# Side-chain replacements in a nanobody against a peptidase M15C domain-containing protein

The target was a bacterial peptidase M15C domain-containing protein.

Target sequence: MPLFNKKNIVRFLTLAASFLIAVTTKATPDNALANLKTAYPDFIKKVSHRYIFWKDGTILPLRITPNGSGPVDNDDDGRVRYEYLFRKMYGNSRDEVEKNLVIIYWMPHVYGKRYPLQVTRINGVDKRLMRVSAALEKLPRTFYKYVKNPQGTYCWRNIAHTYRLSTHSFGTTIDINRKYSDYWQWDLEKTGRKISETAPVKYRNRIPLNIVRIFQQNGFIWGGDWEHYDTMHFEYRPELATA

Starting nanobody (numbered sequentially, not by an antibody scheme): QVQLVESGGGSVQAGGSLRLSCAASGNTDSLRVMGWFRQAPGKEREGVAALRLISETPYYADSVKGRFTVSLDNAKNTVYLQMNSLKPEDTALYYCAARGRGGGYIPLSPGQYPYWGQGTQVTVSA

Folding the sequences together gives this model.
Amino acid sequence: MPLFNKKNIVRFLTLAASFLIAVTTKATPDNALANLKTAYPDFIKKVSHRYIFWKDGTILPLRITPNGSGPVDNDDDGRVRYEYLFRKMYGNSRDEVEKNLVIIYWMPHVYGKRYPLQVTRINGVDKRLMRVSAALEKLPRTFYKYVKNPQGTYCWRNIAHTYRLSTHSFGTTIDINRKYSDYWQWDLEKTGRKISETAPVKYRNRIPLNIVRIFQQNGFIWGGDWEHYDTMHFEYRPELATA
Amino acid sequence: QVQLVESGGGSVQAGGSLRLSCAASGNTDSLRVMGWFRQAPGKEREGVAALRLISETPYYADSVKGRFTVSLDNAKNTVYLQMNSLKPEDTALYYCAARGRGGGYIPLSPGQYPYWGQGTQVTVSA
């Protein structure tokens, strides 16, 4: 079974030295954390220097150890996630998540009902993804090959032999056409090298940036920005996306 | 390792425009984000705009949204800040900064950045 989680945790410490150099007298990093309330207004009551206050009365600590995970430890530009946040909003079990799923049709004015996708209605993810779909339909048809055959919107599963859920378990993601996408592990597999979180990564991307922009304008982040990149992957993270 | 050189500063009347440039040299293949920061006399350094270099995703401080645009040269060695509709409160020393991977959520905090340029002055008169 893969050991990738151990290396991700250790890597969080590498950034501390650069952060310490800059921490002498400067303003707090609260801009990112203030975005949580704006991003998730149905769930977040307020955010202080030390805590996230949920509307249900739960209080989540903001500060975390250098080795810990939490709302502020989105290392690798958002790839590393704080699962508790997602379980609280989207569901803490398969049954809870599935109660909130709806079916949308991907690019329905081009493909009709060919591509039904399961997406959560929580936080309006279904509506945001439908806005992406409509915007993609307005592109020249030469772009459609990159976005047809979507997959990976919902699949309840753990990451291999860990007790952490895959992000696809929440109905907040889409994988666009795998045929024209790139994933950091594929270069390692092609060259026969071992897959590990410390393996050298050769970046590759074939996805046109105008497609990426359309997703980002609707609150999604792109896996192509990650060091451990996944260019087919988009996930709803309005606290990390552009305005 | 990474050297950043800003240019394009100067004096302009309110309502005018300026374009700042930041040329990066050295080990630039490791860079993932470049940003623009400013410091007015007597004030703390603040984030203005930033750009993720792979996706070219821009981020802006609220005070400059709609007036400033950050962009990347296709050669990926130079980042620009187009400043339109300038106001006297935009007067500051403007810095370019750069970082590699992993810097937290929003790339507008100065503490995320190990590499800094020397700054270029922007002065906006009433």
């Amino acid at each position: 079974m893969p050991l990738f989680n151990k290396k991700n945790i250790v890597r969080f410490l590498t950034l501390a030295a650069s952060f310490l150099i800059a921490v002498t007298t400067k303003a707090t990093p609260d801009n990112a954390l203030a975005n949580l309330k704006t991003a998730y207004p149905d769930f977040i009551k307020k955010v202080s220097h030390r805590y996230i206050f949920w509307k249900d009365g739960t209080i989540l600590p903001l500060r975390i150890t250098p080795n810990g995970s939490g709302p502020v430890d989105n290392d690798d530009d958002g790839r590393v996630r704080y699962e508790y946040l997602f379980r609280k909003m989207y569901g803490n079990s398969r049954d809870e998540v599935e109660k909130n799923l709806v079916i949308i049709y991907w690019m329905p004015h081009v493909y009709g009902k060919r591509y039904p996708l399961q997406v959560t209605r929580i936080n309006g993810v279904d509506k945001r993804l439908m806005r992406v779909s409509a915007a993609l339909e307005k592109l020249p048809r030469t772009f459609y090959k990159y976005v047809k055959n979507p997959q990976g919107t919902y699949c309840w599963r753990n990451i291999a032999h860990t007790y952490r859920l895959s992000t696809h378990s929440f109905g907040t993601t889409i994988d666009i056409n795998r045929k024209y996408s790139d994933y950091w592990q594929w270069d390692l597999e092609k060259t026969g090298r071992k897959i590990s979180e410390t393996a050298p990564v050769k970046y590759r991307n074939r996805i046109p940036l105008n497609i990426v922009r359309i997703f980002q304008q609707n609150g999604f982040i792109w896996g192509g920005d990650w060091e451990h990149y996944d260019t087919m992957h988009f996930e709803y993270r309005p606290e990390l996306a552009t305005a | 390792q990474v050297q950043l050189v800003e240019s394009g500063g100067g004096s302009v009347q309110a309502g005018g425009s300026l374009r700042l440039s930041c040329a990066a040299s050295g080990n630039t293949d490791s860079l993932r984000v470049m940003g623009w920061f400013r410091q007015a006399p007597g004030k703390e350094r603040e984030g203005v705009a930033a750009l993720r270099l792979i996706s070219e995703t821009p981020y802006y401080a609220d005070s400059v949204k709609g007036r400033f645009t950050v962009s990347l040269d296709n050669a990926k060695n130079t980042v620009y800040l187009q400043m339109n509709s300038l106001k006297p409160e935009d007067t500051a020393l403007y810095y370019c900064a750069a970082r590699g991977r992993g810097g937290g959520y929003i790339p507008l905090s100065p503490g995320q950045y190990p590499y800094w340029g020397q700054g270029t002055q922007v002065t906006v008169s009433a």

All structures and binding outcomes described here were predicted by computation, not measured.

## 1. E56I/T57K

The E56I/T57K mutant was expected to bind far less avidly than the starting design. Both positions lay in the binder's CDR2, where Glu56 had rested against target Leu209, and Thr57 had hydrogen-bonded to target Gln216 and touched Thr242. The variant could not be placed reliably, so its contacts were unknown. Swapping an acid for a branched hydrocarbon while adding a long cation next door may have disturbed the loop, but neither replacement could be singled out. The starting design was kept.

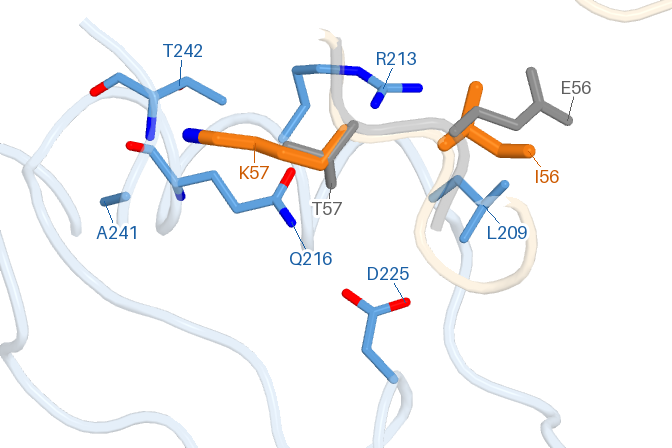
E56I/T57K laid onto the earlier design's pose near target Leu209, Gln216 and Thr242, with old side chains gray, new ones orange and target residues blue. Dashes in these pictures mark polar contacts in a single prediction; the text goes by what most predictions agree on, which may be fewer bonds.

## 2. T57L/I106L

With T57L/I106L in place, predicted binding was stronger than for the starting design. Binder Leu57 still leaned on target Gln216, though it gave up threonine's hydrogen bond and the contact with Thr242. In CDR3, Leu106 reached target Asp30 as well as Ala32, which isoleucine had already touched. The binder shifted, and its Ser55 picked up a hydrogen bond to Gln216, perhaps making up for the one lost. Whichever replacement mattered more, the pair became the best design so far.

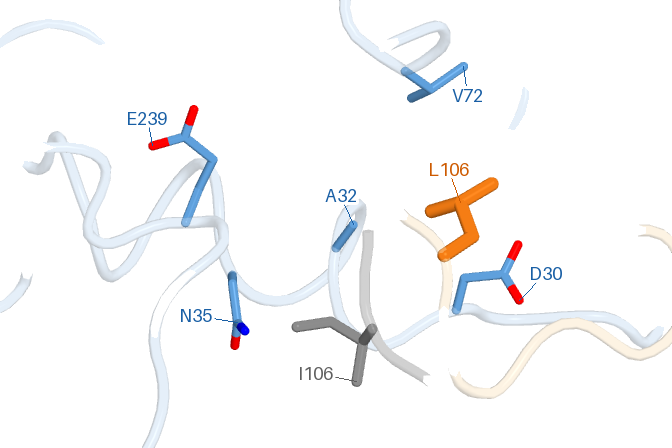
I106L, with target Asp30, Ala32 and their neighbors.

## 3. L57P/Y105L

L57P/Y105L made modelled binding much weaker than for the best design so far and was dropped. Binder Leu57 had lain against target Gln216, while Tyr105 in CDR3 had spread over target Asn74, Asp77 and Leu240. No trustworthy pose emerged for the variant. Proline restricts the backbone, and leucine lacks tyrosine's broad ring and polar tip, so either could have been responsible.

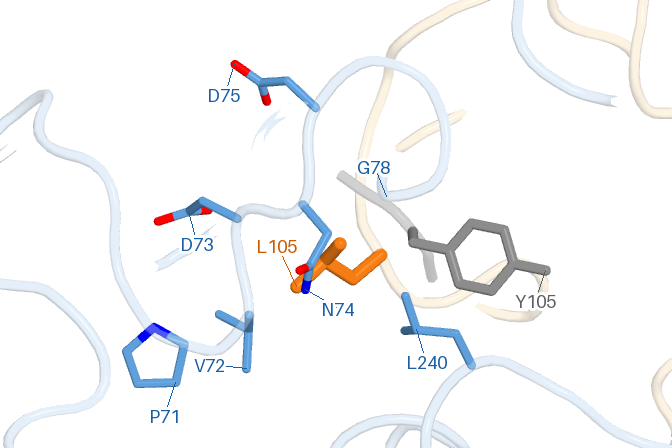
Y105L laid onto the earlier design's pose, near target Val72, Asn74 and Leu240.

## 4. S55P/Y105A

Against the best design so far, the S55P/Y105A variant lost heavily on predicted affinity and was set aside. Binder Ser55 had sat against target Trp222, hydrogen-bonding to Gln216 and Asp225 through its side chain and to Asp225 through its backbone. Proline has neither a hydroxyl nor a backbone NH, and alanine at 105 removed the ring that had covered target Asn74, Asp77 and Leu240. Both losses were plausible causes, but the variant's placement was too uncertain to interpret.

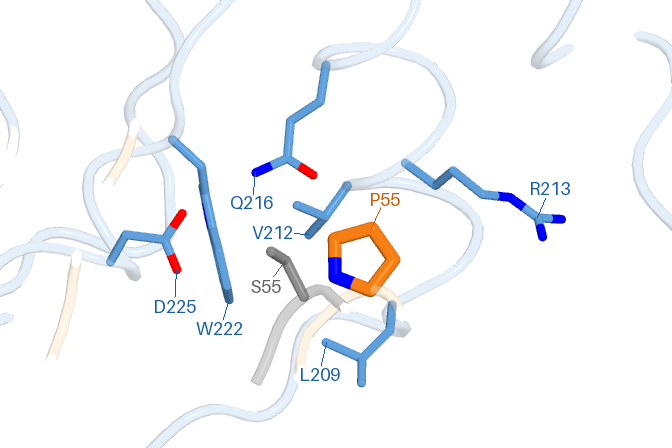
S55P among target Gln216, Trp222 and Asp225.

## 5. S55R

Predicted affinity for the S55R variant went down sharply, and the replacement was not kept. Arginine might have seemed a natural partner for target Asp225, yet the complex had no dependable pose. This single replacement showed that binder position 55 was sensitive in its own right. Serine's short reach probably suited the space among target Gln216, Trp222 and Asp225, where a long side chain would struggle to preserve the same hydrogen bonds.

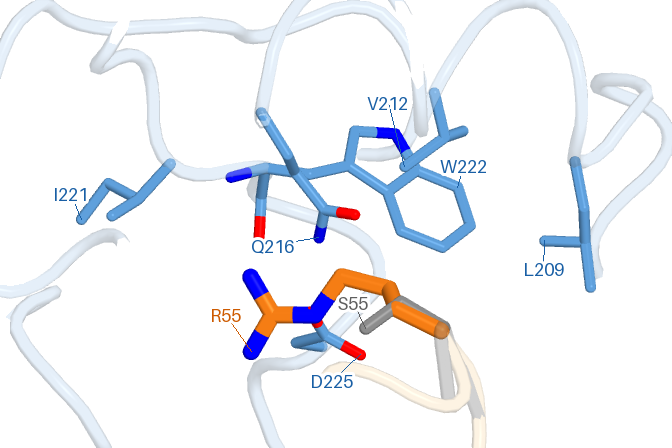
S55R laid onto the earlier design's pose, beside target Gln216, Trp222 and Asp225.

## 6. L57N/S109V

The L57N/S109V variant was predicted to bind less tightly than the best design so far and was discarded. Binder Asn57 touched target Gln216 as leucine had, without forming a hydrogen bond. In CDR3, Ser109 had only grazed target Asp30, whereas valine settled against Pro29. The pose moved, and binder Gly103 gained a main-chain hydrogen bond with the backbone of target Asp76. These apparent gains did not explain the decline.

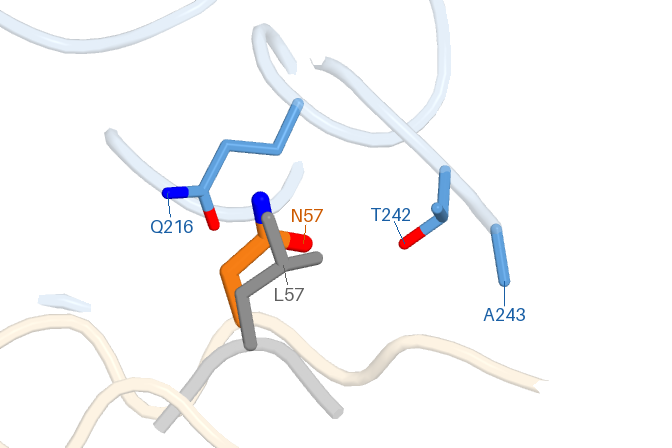
L57N, with target Gln216, Thr242 and Ala243.

## 7. E56S/L57Y

The E56S/L57Y mutant was expected to bind less avidly than the best design so far, which therefore stood. Binder Glu56 had merely brushed target Arg213, while Ser56 hydrogen-bonded to it through the backbone. Tyr57 lay against target Arg213 and Gln216 and formed a hydrogen bond to the backbone of Ala241. However, binder Tyr59 lost its bond to the backbone of target Leu240. That loss, or the removal of a negative charge near Arg213, may have outweighed the new contacts.

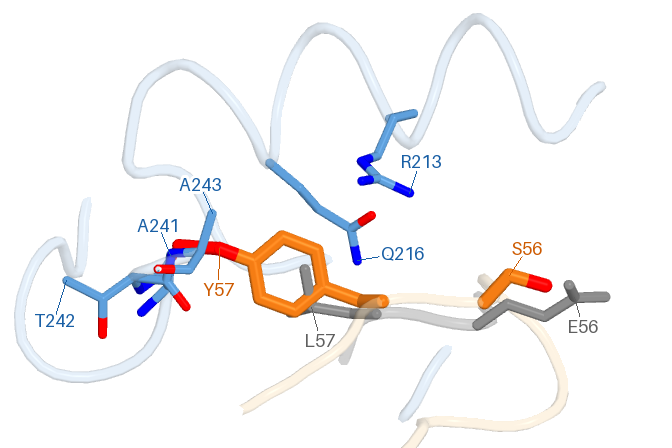
E56S/L57Y near target Arg213, Gln216 and Ala241.

## 8. S55T/L57I

With S55T/L57I in place, predicted binding was far weaker than for the best design so far, and neither replacement was retained. No reliable pose was found. Threonine kept the hydroxyl that binder Ser55 had offered to target Gln216 and Asp225, and isoleucine kept the nonpolar character of Leu57 beside Gln216. Both, however, branch right next to the backbone. Crowding at 55 would fit the arginine result, although isoleucine's share remained unknown.

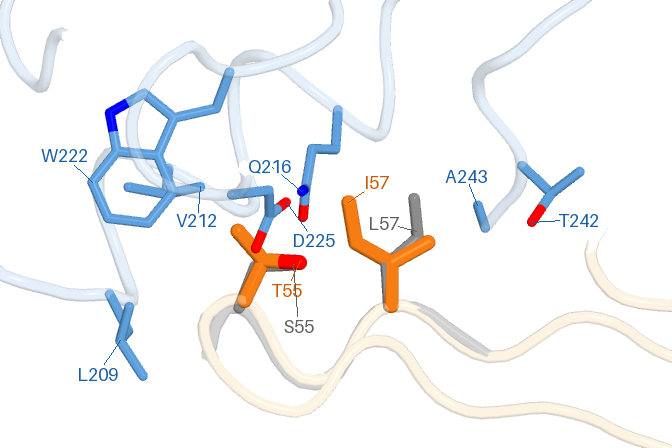
S55T/L57I laid onto the earlier design's pose, near target Gln216, Trp222 and Asp225.

## 9. I54M

I54M made modelled binding stronger, and this variant became the best design so far. In the binder's CDR2, Ile54 had contacted target Tyr203 and Trp222, while methionine kept only Tyr203. The binder also resettled: its Arg32 hydrogen-bonded to the backbone of target Trp226, its Glu56 met target Leu209, and its Gly102 backbone bonded to target Asp77. The flexible, unbranched methionine may have helped by allowing a better overall fit while staying against an aromatic ring.

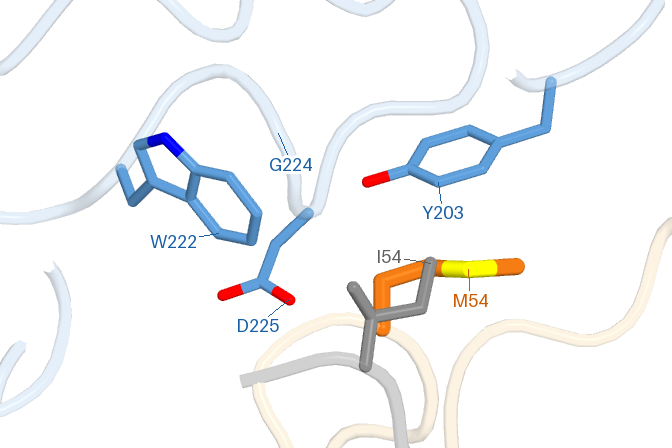
I54M, with target Tyr203, Trp222, Gly224 and Asp225.

## 10. G111I

Against the best design so far, the G111I variant roughly tied on predicted affinity and was not adopted. Neither glycine nor isoleucine at this CDR3 position of the binder made a consistent contact with the target. The added hydrophobic bulk apparently had nothing to engage.

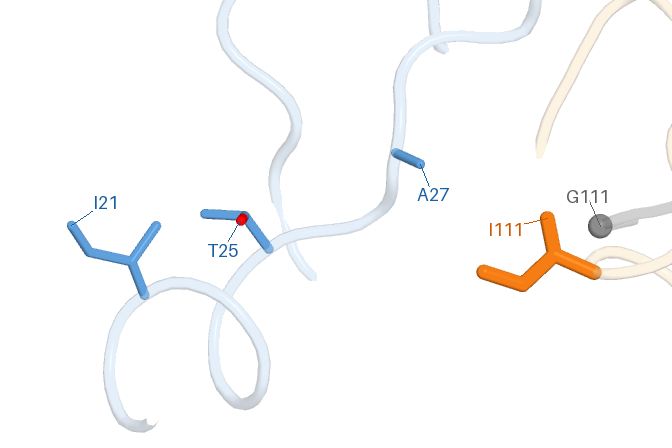
G111I, with target Ile21, Thr25 and Ala27.

## 11. R52Q/Y59E

Predicted affinity for the R52Q/Y59E variant stayed about the same, so the best design so far was unchanged. In CDR2, binder Gln52 remained against target Asp225 but lacked arginine's salt bridge to Asp77. Tyr59 had rested on target Thr242, whereas Glu59 hydrogen-bonded to both Thr242 and Asn31. As the pose moved, binder Arg101 lost its salt bridge to target Glu227, Gly102 its bond to target Asp77, and Tyr105 its contact with target Glu239. The new hydrogen bonds may have offset these losses, though the contacts alone did not account for the tie.

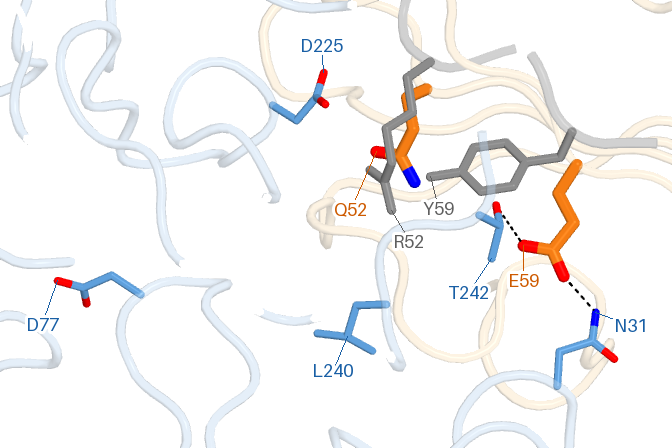
R52Q/Y59E among target Asn31, Asp77, Asp225 and Thr242.

## 12. L57H/L106G

The L57H/L106G variant was predicted to bind more tightly and became the best design so far. Binder His57 kept leucine's contact with target Gln216 and added hydrogen bonds to Gln216 and the backbone of Ala241. Gly106 gave up the contacts with target Asp30 and Ala32, which suggested they were dispensable. A compact ring able to donate and accept hydrogen bonds seemed well suited to position 57, where the larger tyrosine had reached Ala241 without bonding to Gln216. Still, glycine's flexibility could also have contributed.

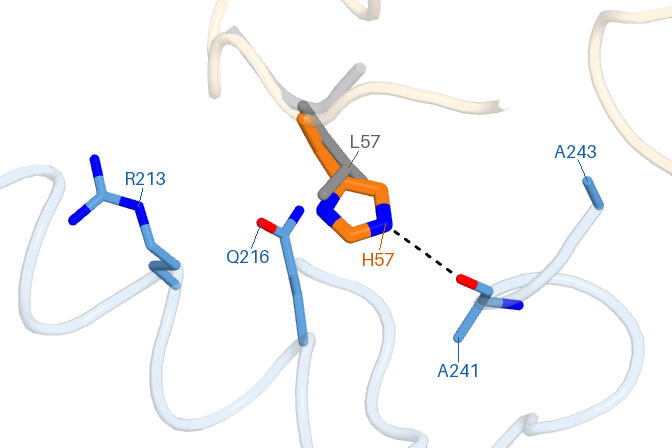
L57H near target Arg213, Gln216, Ala241 and Ala243.

## 13. R99G/Y105A

The R99G/Y105A mutant was expected to bind far less avidly than the best design so far and was dropped. In the binder's CDR3, Gly99 had no lasting contact to replace arginine's salt bridge with target Asp77. Tyr105 had by now lain on target Val72, whereas alanine only skimmed Ala32 and Leu240.

The pose shifted, and binder Arg32 gained contacts with target Trp226 and Glu227. Meanwhile, binder Arg101 lost its salt bridge to target Glu197 and its packing against Glu227, and Gly102 lost its backbone bond with target Asp76. Removing two large side chains probably loosened CDR3, though their separate effects were unresolved.

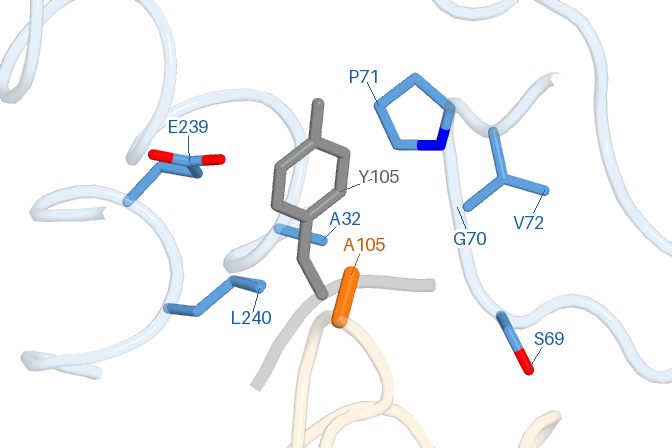
Y105A, with target Ala32, Val72, Leu240 and nearby residues.

## 14. R101N

With R101N in place, predicted binding was much weaker than for the best design so far, and arginine was kept. Binder Arg101 in CDR3 had formed salt bridges with target Asp75, Glu197 and Glu227 and lain against Asp76, despite the like charge of target Arg79 nearby. The short, neutral asparagine hardly reached Asp75 and Glu227. The binder moved, and its Gly102 lost the backbone-to-backbone bonds with target Asp76 and Asp77. Arginine's length and charge therefore seemed to anchor the loop in this acidic patch.

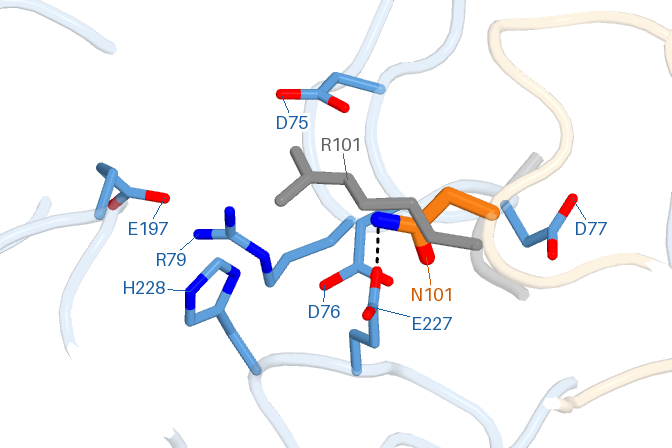
R101N among target Asp75, Asp76, Arg79, Glu197 and Glu227.

## What the predictions favor

The best design overall came from step 12 and differed from the start by I54M/T57H/I106G. Its interface was modelled with confidence, and its predicted binding was far stronger than the starting design's.

Final sequence: QVQLVESGGGSVQAGGSLRLSCAASGNTDSLRVMGWFRQAPGKEREGVAALRLMSEHPYYADSVKGRFTVSLDNAKNTVYLQMNSLKPEDTALYYCAARGRGGGYGPLSPGQYPYWGQGTQVTVSA

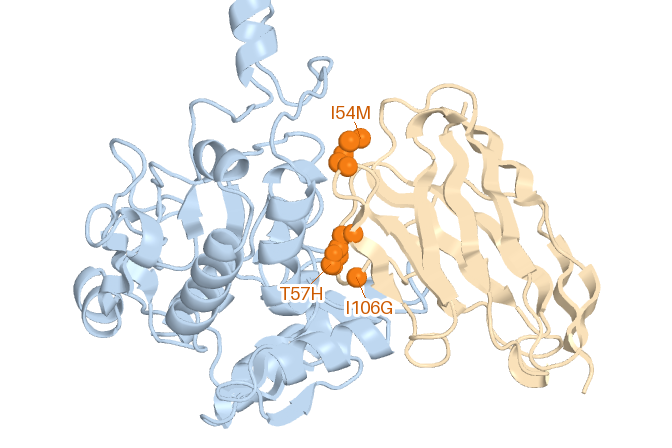
The whole final complex, with the target pale blue, the binder pale orange and the side chains that differ from the start as orange spheres.

In CDR3, the predictions favored a long, positive side chain at binder position 101, facing target Asp75, Glu197 and Glu227. Beside it, the Gly102 backbone paired with target Asp76 and Asp77. Binder Arg99 and Arg52 also formed salt bridges with Asp77, although Arg52 could be exchanged alongside Y59E at little predicted cost. Every variant lacking Tyr105 fared far worse, but each carried a second replacement.

In CDR2, the predictions favored a small serine at 55 bonding to target Gln216 and Asp225, and a flexible methionine at 54 against target Tyr203. Histidine at 57, tested only together with Gly106, linked target Gln216 and Ala241. Binder Glu56 and Tyr59 completed this edge against target Leu209 and Leu240.

The predictions argued against a short, neutral residue at binder position 101, bulk at 55 and, less certainly, proline or new branching at 55 and 57. They showed no need for a side chain at 106 and no reward for hydrophobic bulk at 111.